# A nanobody against a DUF4325 domain-containing protein

The site on this DUF4325 domain-containing protein poses a mixed chemical problem. A strand offers backbone hydrogen bonds, nonpolar side chains lie between it and the neighbouring helices, and charged and polar groups line the rim. A binder must cover the nonpolar surface while compensating the polar groups for the water they lose.

Target sequence: MIHLKVKDVIGTNLAVSTENGEKVYKEIEKNLNQGETVILDFYDISLIITAFLNAAIGSLFRDQKYTTKFLNENVLLKNIDSSDTQLFIEVINRAKEYFANKDFIDKNNQDSIYGKD

Starting nanobody: QVQLQESGGGLVQPGGSLRLSCAASGRTDSDTVAGWFRQAPGKGREFVASILLRKGDTDYTDSVKGRFTISRDNAKNTMYLQMNNLKPEDTATYYCARATGLGIIDNPRFYQHWGQGTQVTVSS

Predicted starting complex, target first:
Amino acid sequence: MIHLKVKDVIGTNLAVSTENGEKVYKEIEKNLNQGETVILDFYDISLIITAFLNAAIGSLFRDQKYTTKFLNENVLLKNIDSSDTQLFIEVINRAKEYFANKDFIDKNNQDSIYGKD
Amino acid sequence: QVQLQESGGGLVQPGGSLRLSCAASGRTDSDTVAGWFRQAPGKGREFVASILLRKGDTDYTDSVKGRFTISRDNAKNTMYLQMNNLKPEDTATYYCARATGLGIIDNPRFYQHWGQGTQVTVSS
Repeated sequence: MIHLKVKDVIGTNLAVSTENGEKVYKEIEKNLNQGETVILDFYDISLIITAFLNAAIGSLFRDQKYTTKFLNENVLLKNIDSSDTQLFIEVINRAKEYFANKDFIDKNNQDSIYGKD
Repeated sequence: QVQLQESGGGLVQPGGSLRLSCAASGRTDSDTVAGWFRQAPGKGREFVASILLRKGDTDYTDSVKGRFTISRDNAKNTMYLQMNNLKPEDTATYYCARATGLGIIDNPRFYQHWGQGTQVTVSS
């Protein structure tokens, strides 16, 4: 298991840009392709926004190189401040729903359709 | 439905050992992560340890590293916490939990299934 400290990957405690999100995505992809499980550590990150999370984590689902099952088993998160928990839930669940079940997104009245795969 | 049952808690002197067990029943084949949390009176649930159920990779909170060992036996759907060199600060109700999906391993909100808890008391 590879422990990626987000602050070390992006060089700042501000997780607020798509560019820095893409740096994290590339580090995750690199380690997954080497057969490693990845834990993303948000220790000492003071600000996180949706644009960053979509680029870092949402892109893993979007690039279609990985199944949802594979990502669920090989990408873990740690040290997320309680004030950011809902932001992570929404980004992750939307990414799973949108890319794993594209044909079912047109049923749009089911906000709770969070991917079981 | 997944059902979790902890056992193995008790009263122990400082420096002593306990082994907690968490037996899972029901549909567990989609679970990816299992963990132990603990709660002292008047405090929230805090992360103790986690294990990836398929690969066996582990993580621990700093205060228990080197003293506690999480393990699992997937054939028995059972997870364990070996607790050595127990301290009064380890006194709490210990809960096992299991999660599906991409998880925040140290946040109790991301675990879908919980046991009822077992008391560990470290006192002379």

All structures and outcomes here are computed, not measured. Residues are numbered sequentially along each chain, without an antibody numbering scheme.

At the outset, the nanobody's CDR3 loop runs along the target strand around Leu77 and reaches the helix bearing Thr85 and Ile89, while CDR2 meets target residues including Thr37, Glu73 and Lys78. Each round mutates the working design, the best so far, and is compared with it.

Round 1. Taken on its own, Leu52Asn appears to disfavor binding in the model. The CDR2 leucine rests against target Thr37 and Leu76. Asparagine instead hydrogen-bonds to the backbone of target Glu73, against which binder Arg54 now also settles. A polar amide may be poorly suited beside the nonpolar Leu76, even with a hydrogen bond to offset its desolvation. Leucine stays.

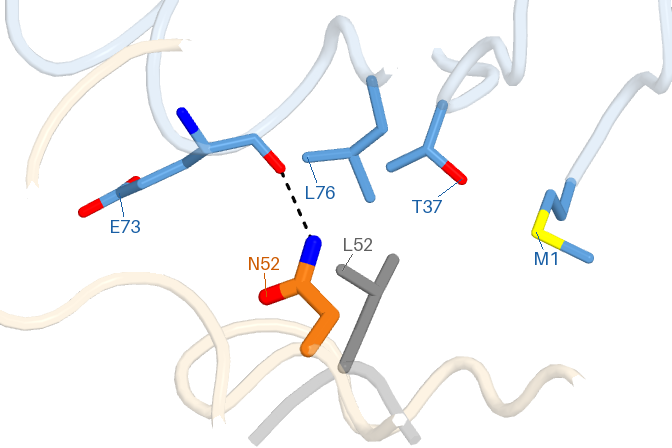
Leu52Asn, with the old side chain in gray, the new in orange, and target Met1, Thr37, Glu73 and Leu76 in blue. Only one of the repeated predictions is pictured each time, with dashes for its possible hydrogen bonds; the text goes by what most predictions agree on, which may be fewer bonds.

Round 2. Applied together, Asp59Thr and Arg109Gln are predicted to be detrimental to binding. In CDR2, Asp59 forms a salt bridge with target Lys78, which neutral threonine only grazes. In CDR3, Arg109 lies against target Thr85, a contact that glutamine largely gives up. The lost charge pair is a plausible cause, but the effects are not separated. Neither mutation is kept.

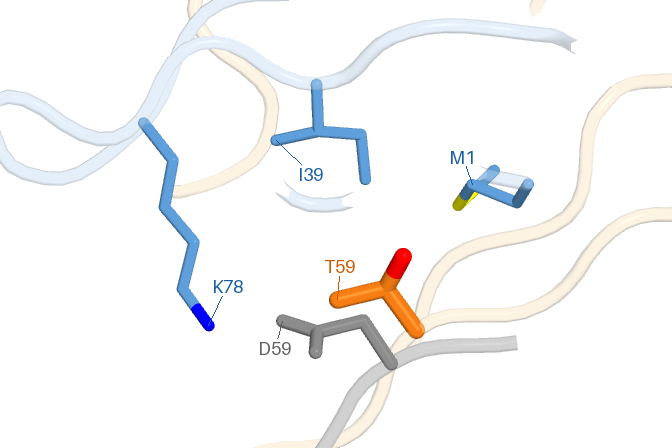
Asp59Thr with target Met1, Ile39 and Lys78.

Round 3. If Phe110Leu were made, predicted binding would be severely compromised. The CDR3 phenylalanine lies against Ile89 on a target helix, and the leucine variant cannot be placed reliably. Since both side chains are nonpolar, the ring's breadth or reach probably matters. Phenylalanine is retained.

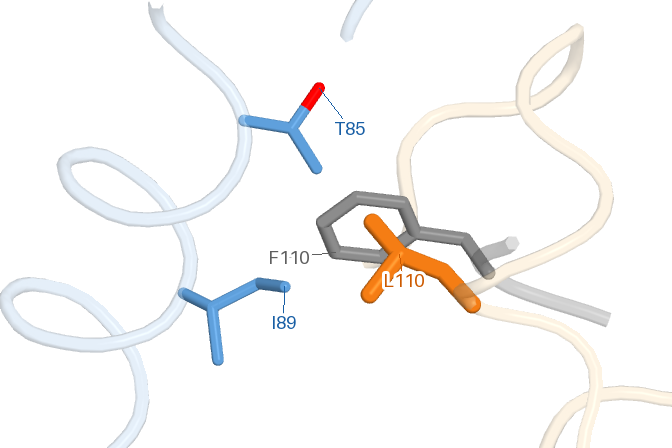
Phe110Leu with target Thr85 and Ile89.

Round 4. Taken as a pair, Ile104Thr and Ile105Asn appear to disfavor modelled binding strongly. Binder Ile104 contacts target Leu77 and Ile80, while Ile105 covers Leu76 and Lys78 and shares a backbone hydrogen bond with Leu77. The variant has no dependable bound arrangement. Polar groups presumably suit this greasy strand poorly, though neither mutation can be blamed individually. Both isoleucines stay.

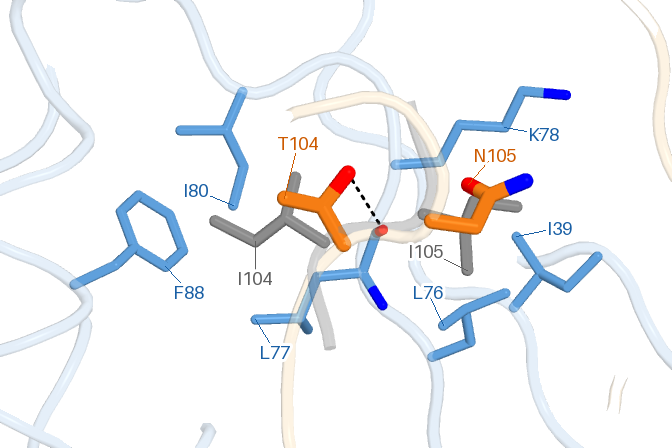
Ile104Thr and Ile105Asn with target Ile39, Leu76, Leu77, Lys78, Ile80 and Phe88.

Round 5. Applied to this binder, Gly103Ser is predicted to be beneficial for binding. Both residues join the CDR3 backbone to that of target Leu77 by hydrogen bonding, so the contacts do not explain the gain. One possibility is that a small side chain restrains the flexible loop in its binding shape. Ser103 enters the working design.

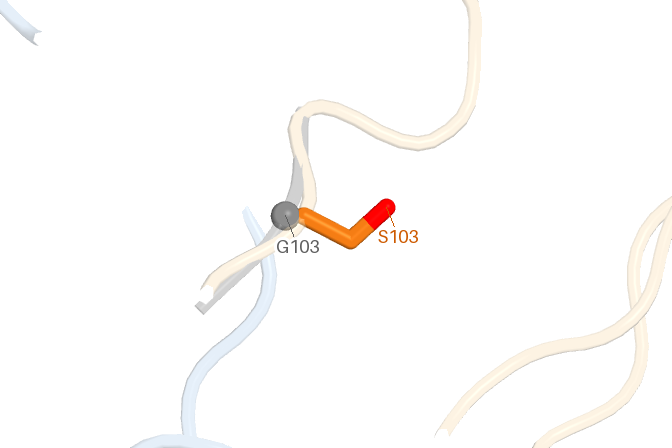
Gly103Ser, with no target residue near enough to be drawn.

Round 6. If Asp106Ser were made, binding would be expected to suffer greatly. This CDR3 aspartate lies against target Lys78 and hydrogen-bonds to the backbone of Asn79. With serine, the model finds no trustworthy placement. The shorter, neutral side chain may lack both the reach for that bond and the attraction to the lysine. Aspartate stays.

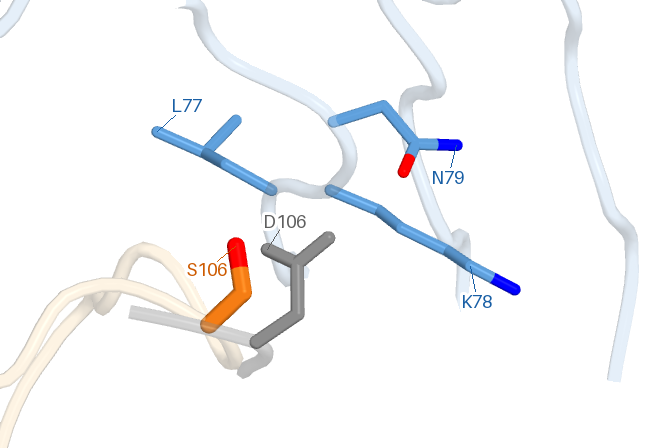
Asp106Ser with target Leu77, Lys78 and Asn79.

Round 7. Taken on its own, Asp106Arg appears to disfavor binding strongly in the prediction. The variant's position on the target is uncertain, but it would put a long, positive side chain where aspartate meets target Lys78 and Asn79. Together with the serine result, this suggests a need for the carboxylate itself. The mutation is discarded.

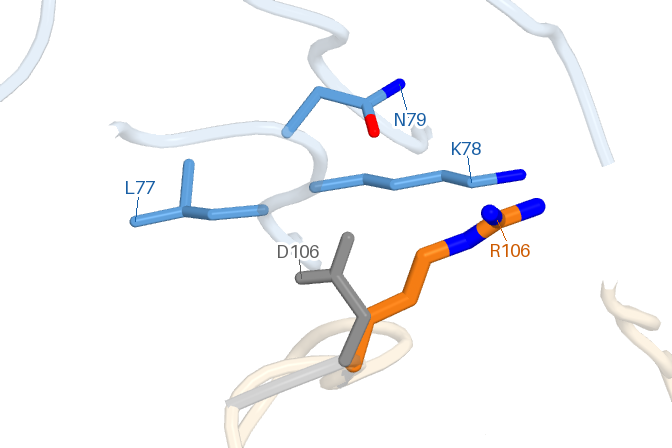
Asp106Arg, laid onto the earlier design's pose, with target Leu77, Lys78 and Asn79.

Round 8. Applied together, Leu52Pro and Thr58Ala are predicted to benefit binding. The CDR2 contacts do not show why. Proline only brushes target Met1 and Leu76, giving up leucine's closer fit, and alanine loses threonine's faint contact with Met1. Binder Lys55 also loses its hydrogen bond to target Asn74, and binder Arg54 approaches the like-charged target Lys69. Proline may stiffen the loop usefully, but neither mutation can be credited alone. Both join the working design.

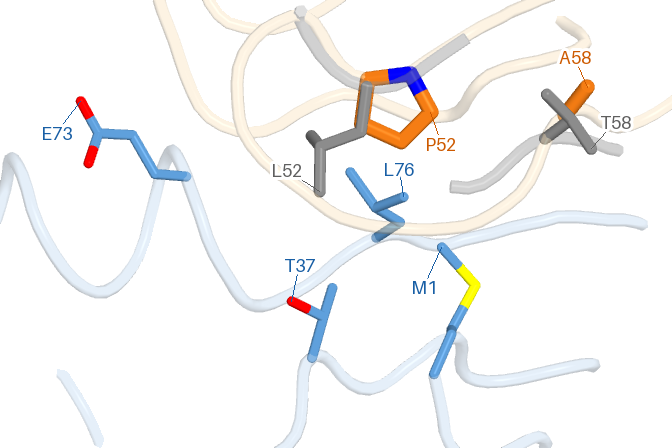
Leu52Pro and Thr58Ala with target Met1, Thr37, Glu73 and Leu76.

Round 9. If Gly101Ala were made, predicted binding would be essentially untouched. The CDR3 glycine skims target Asn72 and Lys96, whereas alanine reaches target Tyr114. Binder Asp29 gains a backbone hydrogen bond to target Lys69, but binder Leu102 loses contact with target Ile92. The gains and the loss may cancel, and glycine remains.

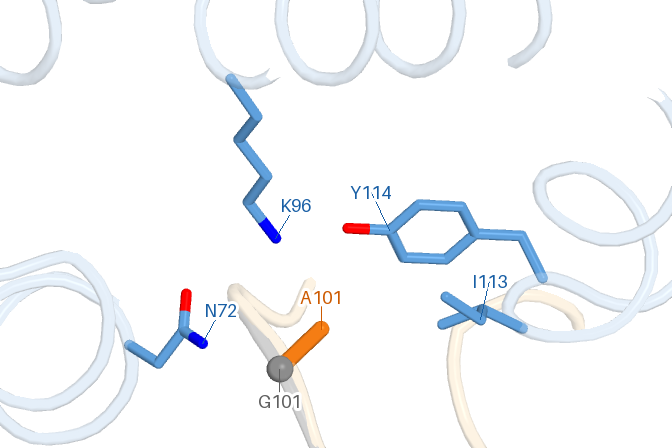
Gly101Ala with target Asn72, Lys96, Ile113 and Tyr114.

Round 10. Taken on its own, Ser103Met appears to weaken computed binding sharply. The backbone hydrogen bond to target Leu77 survives, but nearby nonpolar contacts do not: binder Leu102 leaves Leu77, and binder Ile105 loses a contact it now has with target Ile39. The long methionine may push the loop out of its close fit. Serine is kept.

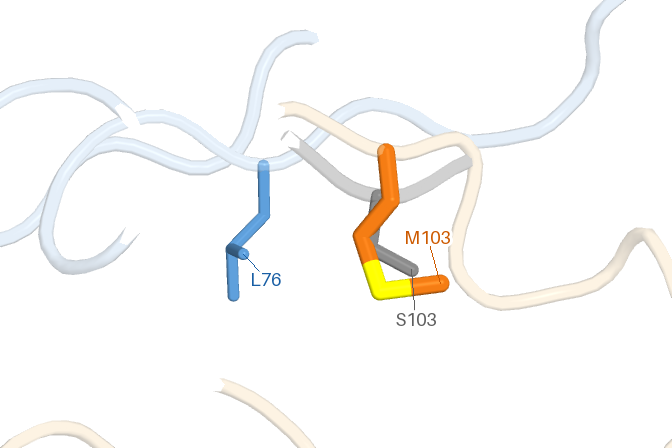
Ser103Met with target Leu76.

Round 11. Applied to this binder, Ile105Leu is predicted to be highly detrimental to binding. Isoleucine spans target Ile39, Leu76 and Lys78. Leucine retains only Leu76 and the backbone bond to Leu77, although binder Asp59 gains contact with Lys78. Because the two residues are isomers, the result points to shape, with branching near the backbone apparently fitting this surface better. Isoleucine stays.

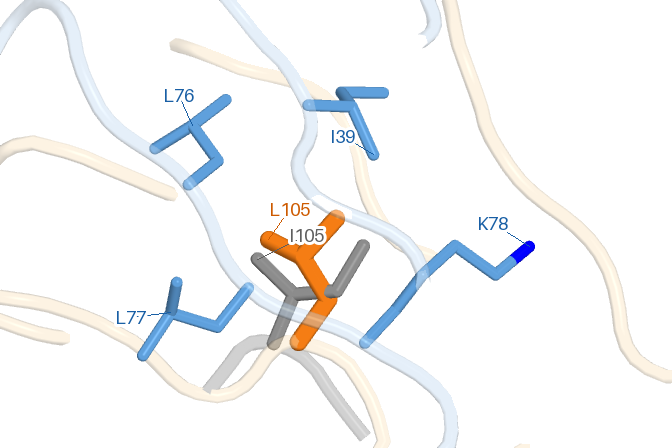
Ile105Leu with target Ile39, Leu76, Leu77 and Lys78.

Round 12. If Ser103Val were made, binding would be expected to improve. Valine keeps the backbone hydrogen bond with target Leu77 and adds no new contact. Its compact, beta-branched side chain favors an extended backbone, so it may prepare the loop for strand pairing without the disturbance seen with methionine. Val103 passes into the working design.

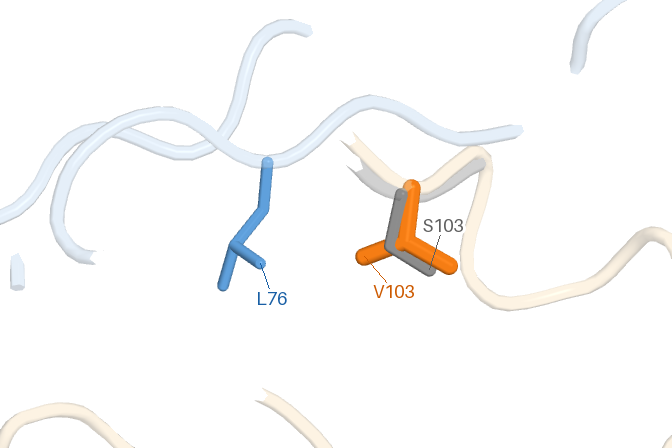
Ser103Val with target Leu76.

Round 13. Taken together, Asp106Arg and Phe110Leu appear to disfavor modelled binding strongly. They remove the aspartate that meets target Lys78 and Asn79 and the ring that now covers target Thr85 and Ile89, and no reliable complex emerges. Each is very unfavorable alone in an earlier design, and the mutations adopted since do not rescue the pair. Neither is kept.

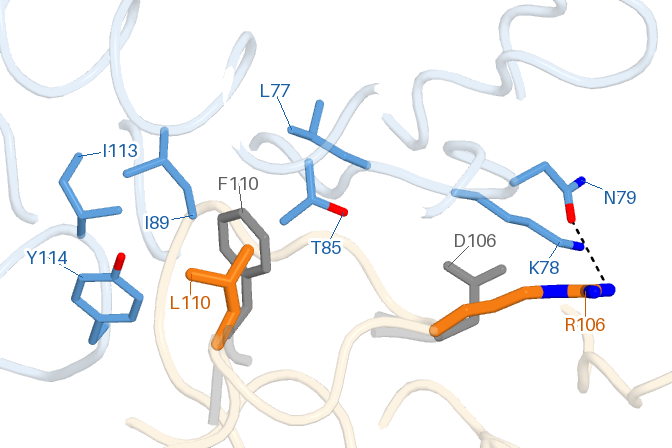
Asp106Arg and Phe110Leu with target residues including Lys78, Asn79, Thr85 and Ile89.

Round 14. Applied to this binder, Pro52Ala and Arg109Tyr are predicted to be jointly about neutral for binding. Alanine, like proline, scarcely meets target Leu76. Arg109 contacts target Thr85 and by now hydrogen-bonds to Gln86, while tyrosine leans on Ile89 instead. Binder Lys55 and Asp57 gain hydrogen bonds to target Asn74 and Thr37, respectively, and binder Asp59 meets target Ile39. These exchanges may balance, and the working design is unchanged.

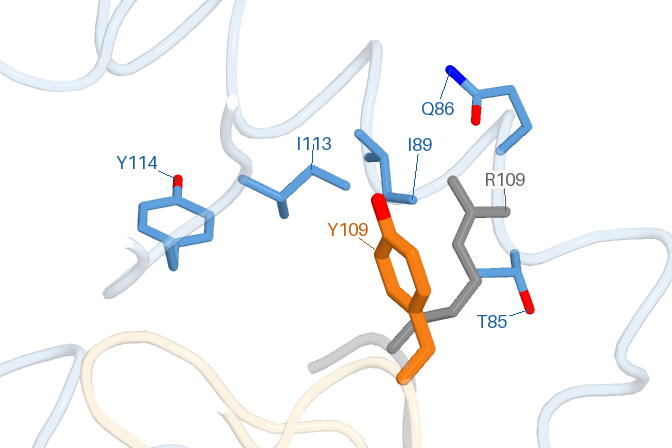
Arg109Tyr with target Thr85, Gln86, Ile89, Ile113 and Tyr114.

Round 15. If Asp29Gly were made, computed binding would probably be little changed. This CDR1 aspartate has only a glancing contact with target Lys69, and glycine makes no persistent one. Opposite charges that meet so loosely seem to contribute little. Aspartate remains.

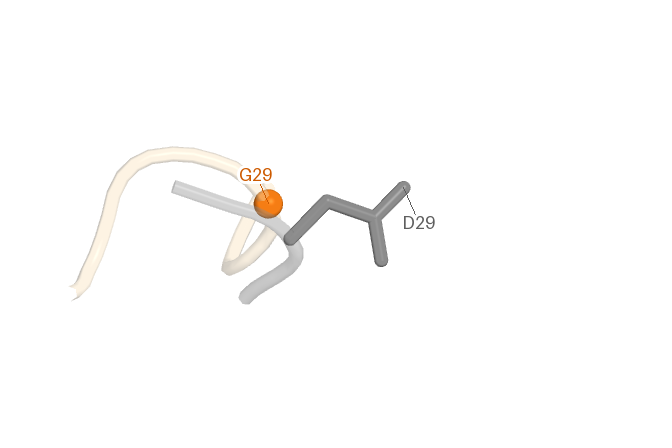
Asp29Gly, with no target residue close enough to appear.

Round 16. Taken as a pair, Leu102Arg and Ile105Asn appear to disfavor predicted binding strongly. Binder Leu102 nestles among target Phe61, Val75, Leu77 and Ile92, with a backbone hydrogen bond to Asn72, while Ile105 covers target Ile39, Leu76 and Lys78. The variant cannot be positioned with confidence. Burying a charge and an amide here is probably costly, though their shares are unknown. Both mutations are dropped.

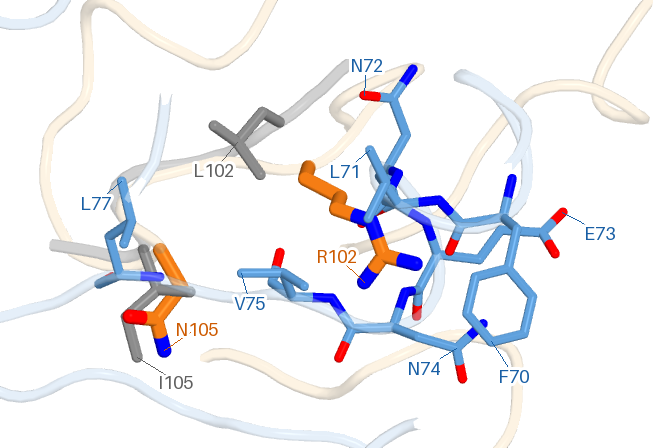
Leu102Arg and Ile105Asn, laid onto the earlier design's pose, with target residues including Asn72, Val75 and Leu77.

The best design overall is that of round 12, which differs from the start by Leu52Pro, Thr58Ala and Gly103Val. It is predicted to bind far better than the starting nanobody, and its interface is modelled with confidence.

Final sequence: QVQLQESGGGLVQPGGSLRLSCAASGRTDSDTVAGWFRQAPGKGREFVASIPLRKGDADYTDSVKGRFTISRDNAKNTMYLQMNNLKPEDTATYYCARATGLVIIDNPRFYQHWGQGTQVTVSS

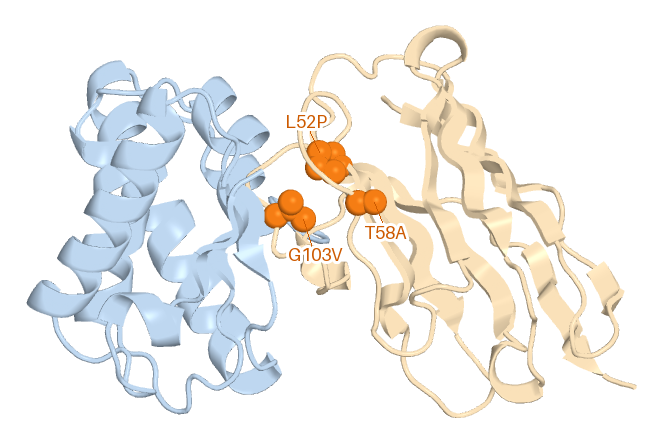
The final complex, with the target in pale blue, the binder in pale orange, and side chains that differ from the start as orange spheres.

For this target, the predictions favor a CDR3 that pairs its backbone with target Leu77 through binder positions 103 and 105, with Leu102, Ile104 and Ile105 covering the surrounding nonpolar surface. Shape appears to count alongside hydrophobicity: isoleucine is preferred to leucine at 105, phenylalanine to leucine at 110, and compact valine to glycine, serine or methionine at 103. Beside target Lys78 and Asn79, the favored binder residue is Asp106.

At the rim, the predictions support Pro52 with Ala58, and keeping binder Asp59 opposite target Lys78, though this evidence comes only from paired mutations. Binder positions 29 and 101 tolerate the small residues tried. The changes they advise against are asparagine at 52, a long side chain at 103, loss of the carboxylate at 106 or the ring at 110, and polar or charged replacements across the nonpolar positions 102, 104 and 105.